How does a small protein grip a surface that is both oily and charged? On the PaREP1 domain containing protein from Thermoproteus, the site is built from leucine-rich helices, with aromatic rings, arginines and acidic residues among them. A binder has to cover the hydrocarbon while leaving the charges either a partner or access to water.

The target sequence: MSDFSGDVSSALLRRAREISSLLSGVAEHHPYWPAAHYLAQAIEMLFEKWNSDLTEAELDELLWHLDKARDALQRLRGGGDGDI

The starting 76-residue minibinder: SSELSERFKKLSKKEKKKVILEAIKELREIAELFLEIAEENDFDFDEDEREFVESFIKRALEDIEELEEELKIEIQ

Predicted complex (target, then binder):
Amino acid sequence: MSDFSGDVSSALLRRAREISSLLSGVAEHHPYWPAAHYLAQAIEMLFEKWNSDLTEAELDELLWHLDKARDALQRLRGGGDGDI
Amino acid sequence: SSELSERFKKLSKKEKKKVILEAIKELREIAELFLEIAEENDFDFDEDEREFVESFIKRALEDIEELEEELKIEIQ
């Protein structure tokens, strides 16, 4: 497995981009689109950096995407409670 | 958090991978919350829209599981 790390990373990245392409079936005004977008971006970042050491700045960016996805989901559930 | 990212810089390579694994677990929690909201939501979606969103979330959960398992192997 480690002998093919670059090949595994490429295959995983293709899978993540397939999930992003599923968003083409959801209009950007759809209530679910922001949560799906940030989730897909976080997944793609992880696959892209699979064999790289993440920097602290890249970790911050990843966590930012997670926070944005969570915020979008909270808006769907309650509105007004987005500070959780 | 910013505290977590500041500590991240000082960690060994193995310790950094464990922090990333924790972020992946948080990502899984978010995807599971998404599924829960989609199942609870009153939104008046037609059947095709609902099926598409559920397929997206299920695929996201599959990809997150793959990331988690592959990273666990690399931590070994």

All structures and binding effects here are computed, and would need experiments to confirm them.

## Round 1: Two rings and an acid

Problem: Binder phenylalanine 8 goes to tyrosine, phenylalanine 45 to valine and aspartate 63 to glutamate. Phe8 rests on target Leu54, Thr55, Glu56 and Leu59, Phe45 on target His30 and Tyr32, and Asp63 pairs with target Arg15 beside Phe47. Are these mutations likely to strengthen binding?

Solution: Yes, by prediction, and this becomes the running best. Tyr8 adds a hydrogen bond to the target's Leu54 backbone, Glu63 keeps the salt bridge and reaches target Ile19, and Val45 only grazes His30. The hydroxyl and the longer acid may help, though neither is tested alone.

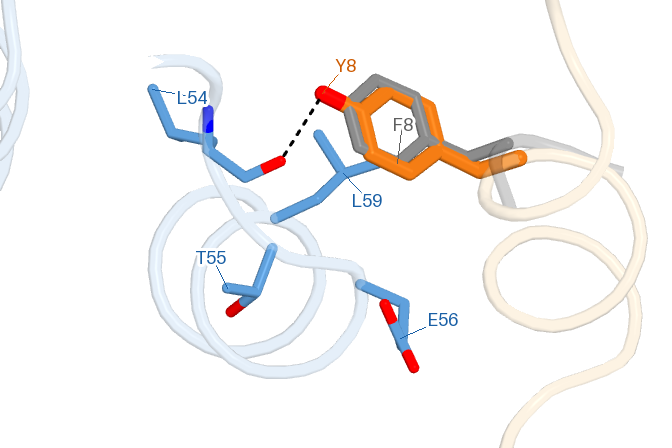
Phenylalanine 8 (gray) to tyrosine (orange), with target Leu54, Thr55, Glu56 and Leu59 (blue). Throughout, dashed lines are the polar contacts of just the one model drawn; only those that persist from model to model count as bonds in the text.

## Round 2: Less hydrocarbon

Problem: Binder alanine 23 goes to glycine, leucine 33 to asparagine and glutamate 63 to alanine. Ala23 brushes target leucines, Leu33 meets target Leu73, and Glu63 pairs with target Arg15. Does this weaken the interaction?

Solution: Yes, predicted binding weakens, so the set is dropped. Asn33 scarcely reaches Leu73 and Ala63 loses the salt bridge. Either could matter, as could glycine's tendency to loosen helices.

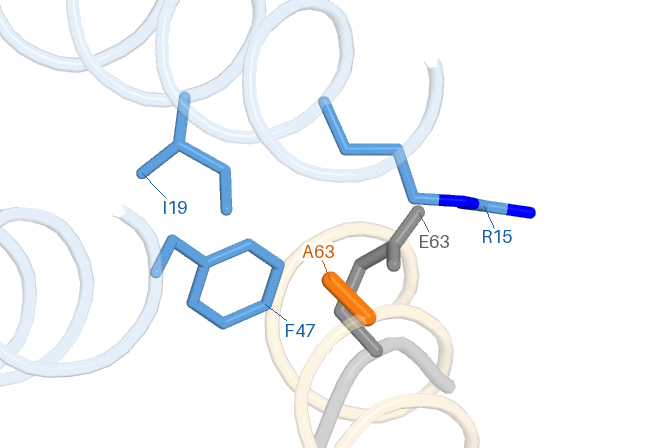
Glutamate 63 to alanine, with target Arg15, Ile19 and Phe47.

## Round 3: One base for another

Problem: Binder Lys17, on the second helix, lightly touches target Asp53. What is the expected effect of lysine 17 to arginine?

Solution: It is expected to enhance binding, and is kept. Arg17 hydrogen bonds to the backbone of target Trp50, probably helped by its longer reach.

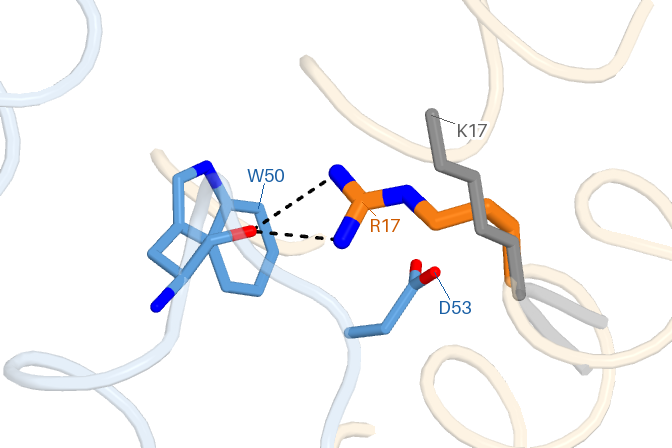
Lysine 17 to arginine, with target Trp50 and Asp53.

## Round 4: Bulk and charge

Problem: Binder glutamate 29 goes to glutamine, alanine 38 to leucine, phenylalanine 52 to tryptophan and phenylalanine 56 to lysine. The first three lie by target Arg70, Tyr32 and Gly25 respectively, while Phe56 fills a patch including target Ile19, Leu22, Leu23 and Leu39. Does this strengthen binding?

Solution: No, modelled binding gets weaker and the running best stands. Leu38 stays on Tyr32 and Trp52 meets target Val26, but Lys56 retains only Leu22 and Leu23. A charge in that oily patch is a plausible cause.

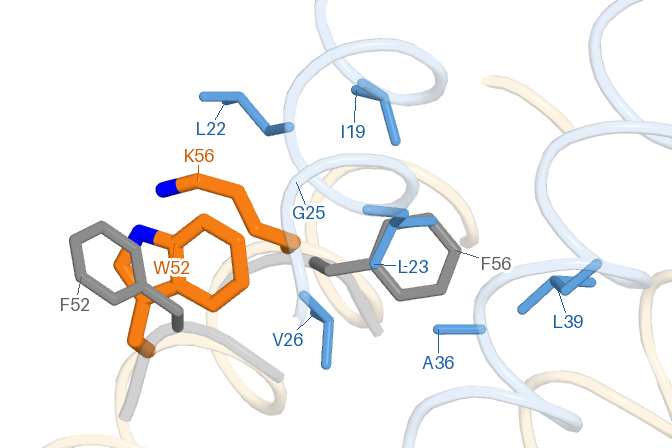
Phenylalanine 56 to lysine and phenylalanine 52 to tryptophan, with target Ile19, Leu22, Leu23 and Val26.

## Round 5: Redistributing size

Problem: Binder glutamate 6 goes to lysine, alanine 23 to leucine, alanine 38 to valine and phenylalanine 56 to leucine. Glu6 has no lasting contact, Ala23 skims target Leu62 and Leu66, Ala38 meets target Tyr32, and Phe56 occupies its oily patch. Which binds more tightly, this variant or the running best?

Solution: The variant is predicted to, and all four mutations carry forward. Binder Leu23 reaches target Leu46, Val38 holds Tyr32, Leu56 sits on target Leu22 and Leu23, and Lys6 grazes target Glu56. Added hydrocarbon on the second helix may outweigh the lost ring, but the contributions cannot be separated.

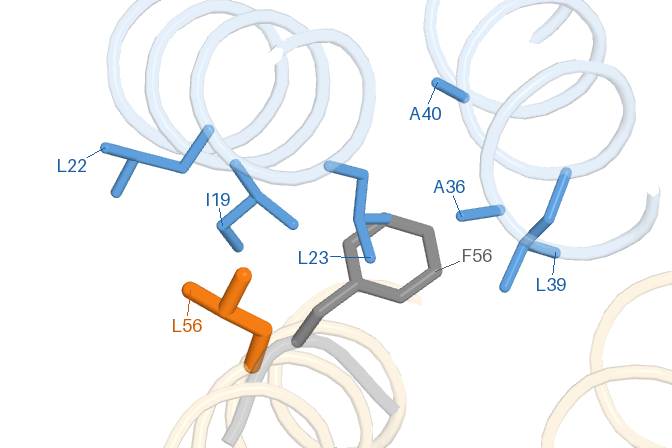
Phenylalanine 56 to leucine, with target Ile19, Leu22, Leu23 and Leu39.

## Round 6: The ends and an arginine

Problem: Binder serine 1 goes to glutamine, arginine 59 to leucine and glutamate 74 to arginine. Ser1 hydrogen bonds to target Glu56, Arg59 pairs with target Glu18, and Glu74 brushes target Trp50. Is stronger binding likely?

Solution: No, the prediction is neutral and the set is left behind. The bonds to Glu56 and Glu18 go, while Arg74 lies against Trp50 and hydrogen bonds to target Asn51. Gains and losses may cancel.

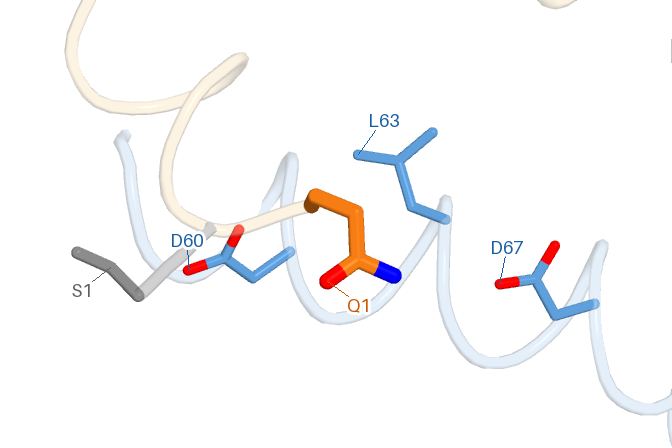
Serine 1 to glutamine, with the old binder overlaid on the new pose, near target Asp60, Leu63 and Asp67.

## Round 7: Ring to acid

Problem: Binder Tyr8, on the first helix, now rests on target Leu54 and Leu59. Does tyrosine 8 to glutamate weaken the interaction?

Solution: Yes, the computed interaction weakens, so tyrosine stays. Glu8 only grazes target Thr55, and the binder shifts position. A carboxylate probably cannot cover those leucines as either aromatic ring does.

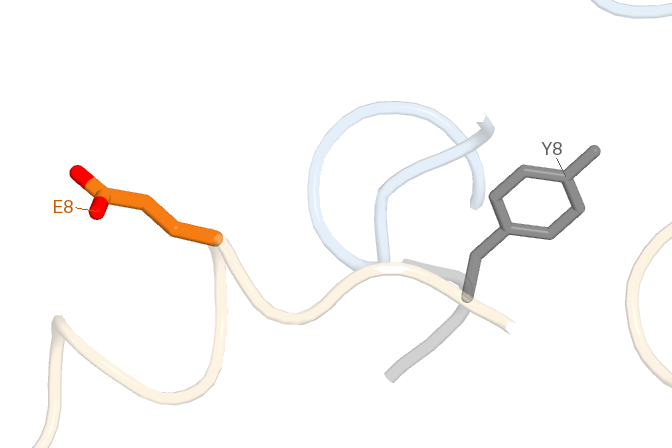
Tyrosine 8 to glutamate, with the old binder overlaid on the new pose.

## Round 8: Moving hydroxyls

Problem: Binder serine 2 goes to threonine, serine 5 to alanine, glutamate 40 to serine and valine 53 to isoleucine. Both serines hydrogen bond to target Asp60, Glu40 pairs with target Arg77, and Val53 meets target Tyr32. What effect should we expect?

Solution: Essentially no change in binding is expected, and none is kept. Ala5 and Ser40 lose their polar links, while Thr2 gains target Leu63 and Ile53 gains target Val26, perhaps compensating.

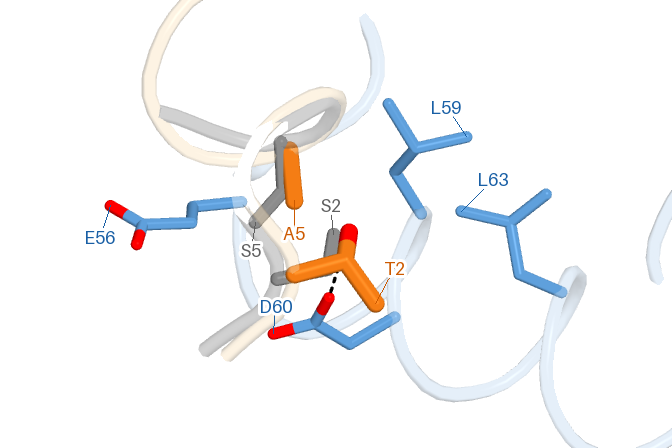
Serine 5 to alanine and serine 2 to threonine, with target Glu56, Leu59, Asp60 and Leu63.

## Round 9: Trading leucines

Problem: Binder serine 5 goes to alanine, leucine 23 to isoleucine, leucine 33 to glutamate and glutamate 74 to leucine. The originals contact target Asp60, Leu46, Leu73 and, faintly, Trp50, respectively. Does this strengthen binding?

Solution: No, predicted binding stays about the same, and the running best remains. Ile23 moves to target Leu62 and Leu63, Glu33 keeps Leu73 and pairs with target Arg77, and Leu74 covers Trp50. Hydrogen bonds lost from binder positions 5 and 17 may offset this.

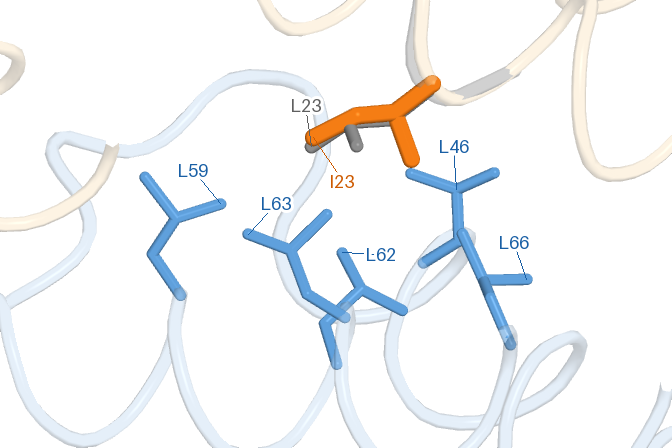
Leucine 23 to isoleucine, with target Leu46, Leu62 and Leu63.

## Round 10: Acid to amide

Problem: Binder Asp42 sits in a loop near another negative charge, target Asp81. Which binds more tightly, the aspartate 42 to asparagine variant or the running best?

Solution: Neither, as computed, so aspartate stays. Asn42 makes no lasting contact. Water may already screen the repulsion it removes.

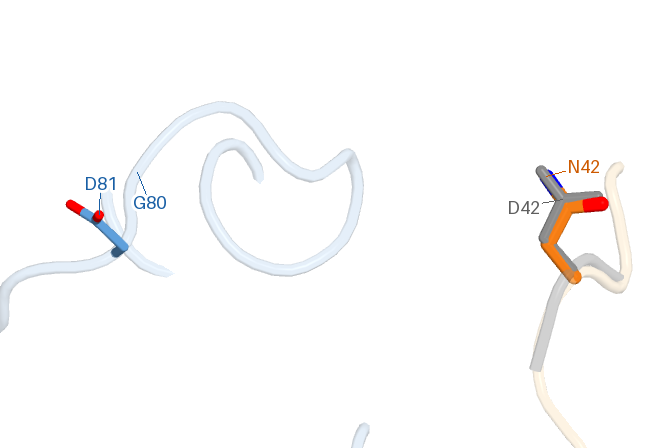
Aspartate 42 to asparagine, with target Gly80 and Asp81.

## Round 11: A polar branch

Problem: Binder Ile30, on the second helix, leans on target Leu66 and Arg70. Is isoleucine 30 to threonine likely to strengthen binding?

Solution: No, it is predicted to be neutral and is not adopted. Thr30 gives up Leu66 but hydrogen bonds to Arg70, apparently an even trade.

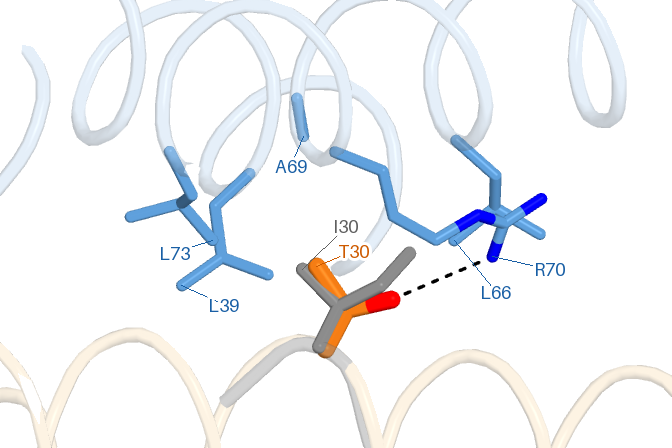
Isoleucine 30 to threonine, with target Leu66, Arg70 and Leu73.

## Round 12: Shortening and reversing

Problem: Binder leucine 27 goes to valine, glutamate 29 to lysine and glutamate 66 to alanine. Leu27 nestles among target Ala42, Ile43, Leu46 and Leu66, Glu29 skims target Arg70, and Glu66 pairs with target Arg15. Does this weaken the interaction?

Solution: Yes, in the model, and the set is discarded. Val27 reaches only target Leu39 and Ile43, Lys29 finds no partner, and Ala66 loses the salt bridge. Poorer filling and lost charge pairing could both contribute.

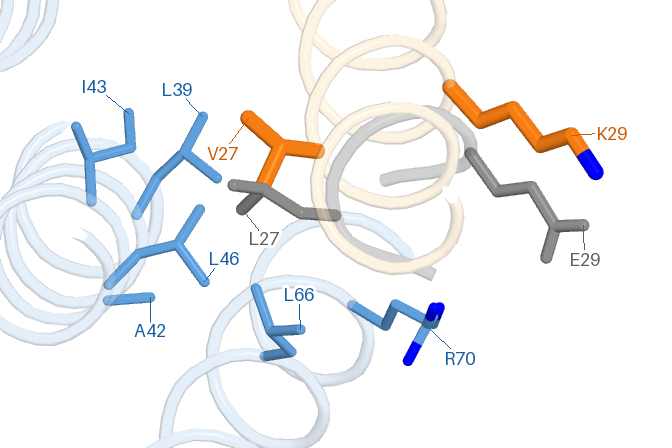
Leucine 27 to valine and glutamate 29 to lysine, with target Ile43, Leu46, Leu66 and Arg70.

## Round 13: A flexible chain

Problem: Binder Phe43, in a loop, covers target Leu76 and Gly80. What is the expected effect of phenylalanine 43 to methionine?

Solution: Binding is expected to hold steady, and phenylalanine stays. Met43 touches target Pro31 and Leu76, suggesting that either nonpolar side chain serves.

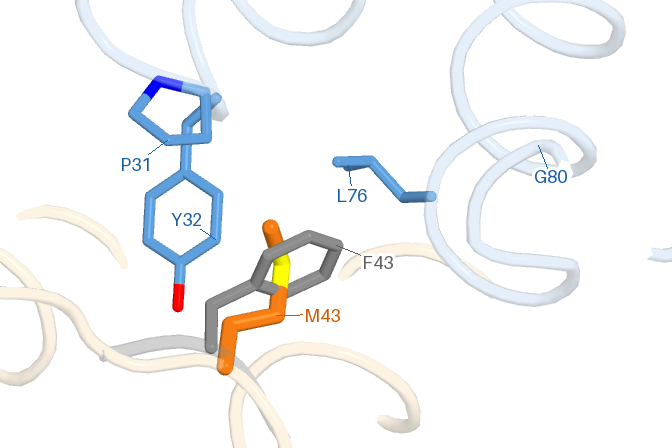
Phenylalanine 43 to methionine, with target Pro31, Tyr32, Leu76 and Gly80.

## Round 14: Leucines to charges

Problem: Binder serine 5 goes to alanine, leucine 33 to glutamate and leucine 56 to arginine. Ser5 bonds to target Asp60, Leu33 meets target Leu73, and Leu56 covers target Leu22 and Leu23. Does this strengthen binding?

Solution: No, predicted binding gets weaker, so nothing is kept. Ala5 loses its hydrogen bond, Glu33 pairs with target Arg77, and Arg56 retains only Leu22. The first two mutations were tolerated in round 9, albeit in different company, so suspicion falls on a charge at position 56, as in round 4.

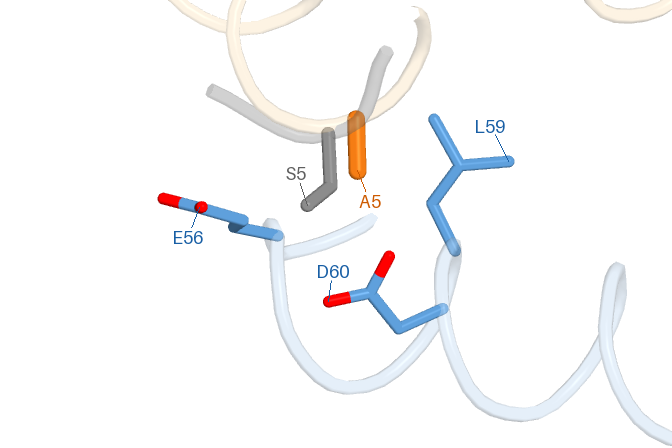
Serine 5 to alanine, with target Glu56, Leu59 and Asp60.

## Round 15: Removing a side chain

Problem: Binder Glu70, late in the third helix, brushes target Val8 and Leu12. Which binds more tightly, the glutamate 70 to glycine variant or the running best?

Solution: They look equivalent in the prediction, and glutamate stays. Gly70 has no lasting contact, and there was probably little to lose.

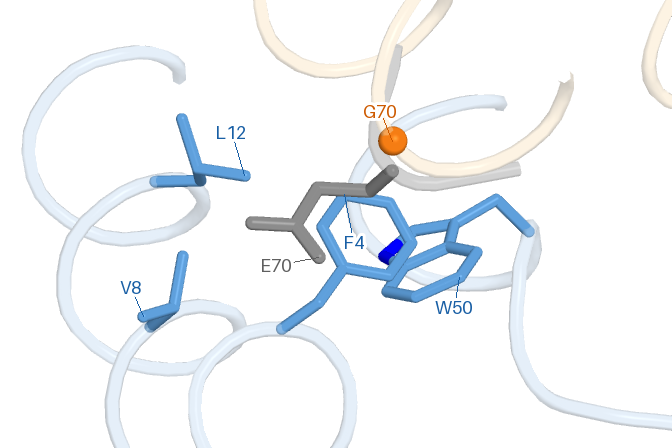
Glutamate 70 to glycine, with target Phe4, Val8, Leu12 and Trp50.

## Round 16: A shorter acid

Problem: Binder Glu49, on the third helix, hydrogen bonds to target His30. Is glutamate 49 to aspartate likely to strengthen binding?

Solution: No, it is computed to be neutral and is not kept. Asp49 makes the same bond, so either length seems sufficient.

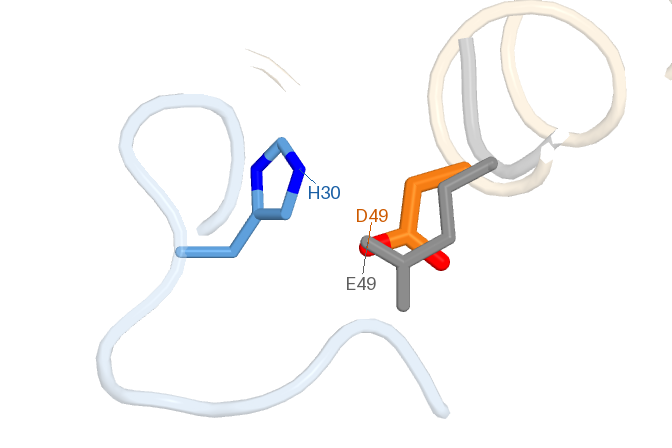
Glutamate 49 to aspartate, with target His30.

## What this target wants

The best design combines the mutations of rounds 1, 3 and 5, and is predicted to be a far better binder than the start.

Its sequence: SSELSKRYKKLSKKEKRKVILELIKELREIAELFLEIVEENDFDVDEDEREFVESLIKRALEEIEELEEELKIEIQ

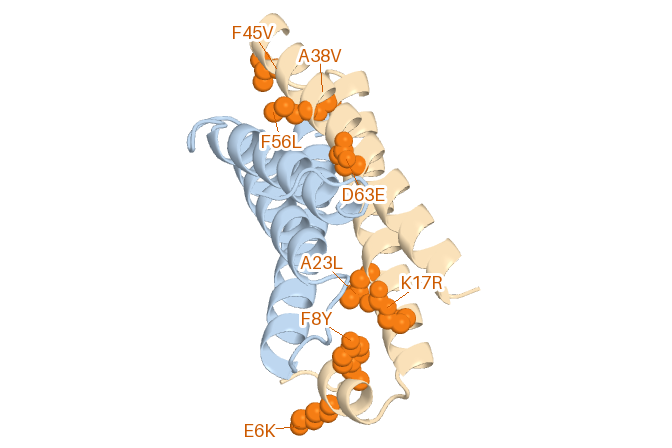
The final complex, with the target pale blue, the binder pale orange and side chains that differ from the start as orange spheres.

The predictions favor a broad nonpolar face. On the binder's second helix, Leu23, Ile24 and Leu27 gather around target Leu46, while Phe34 and Ile37, neither ever varied, cover target Leu73 and its neighbors. Binder position 8 suits an aromatic ring against target Leu54 and Leu59, and position 56 suits an uncharged, oily side chain such as leucine against target Leu22 and Leu23.

Around that face, they favor polar groups with reach: binder Arg17 to the backbone of target Trp50, and glutamates at binder positions 63 and 66 to target Arg15. Binder positions 30, 42, 43, 49 and 70 each tolerate the substitution tried.

The clearest thing to avoid is an acid at binder position 8. The combined mutations also argue, less directly, against a positive charge at 56, a shorter side chain at 27, and removing the acids that face target Arg15.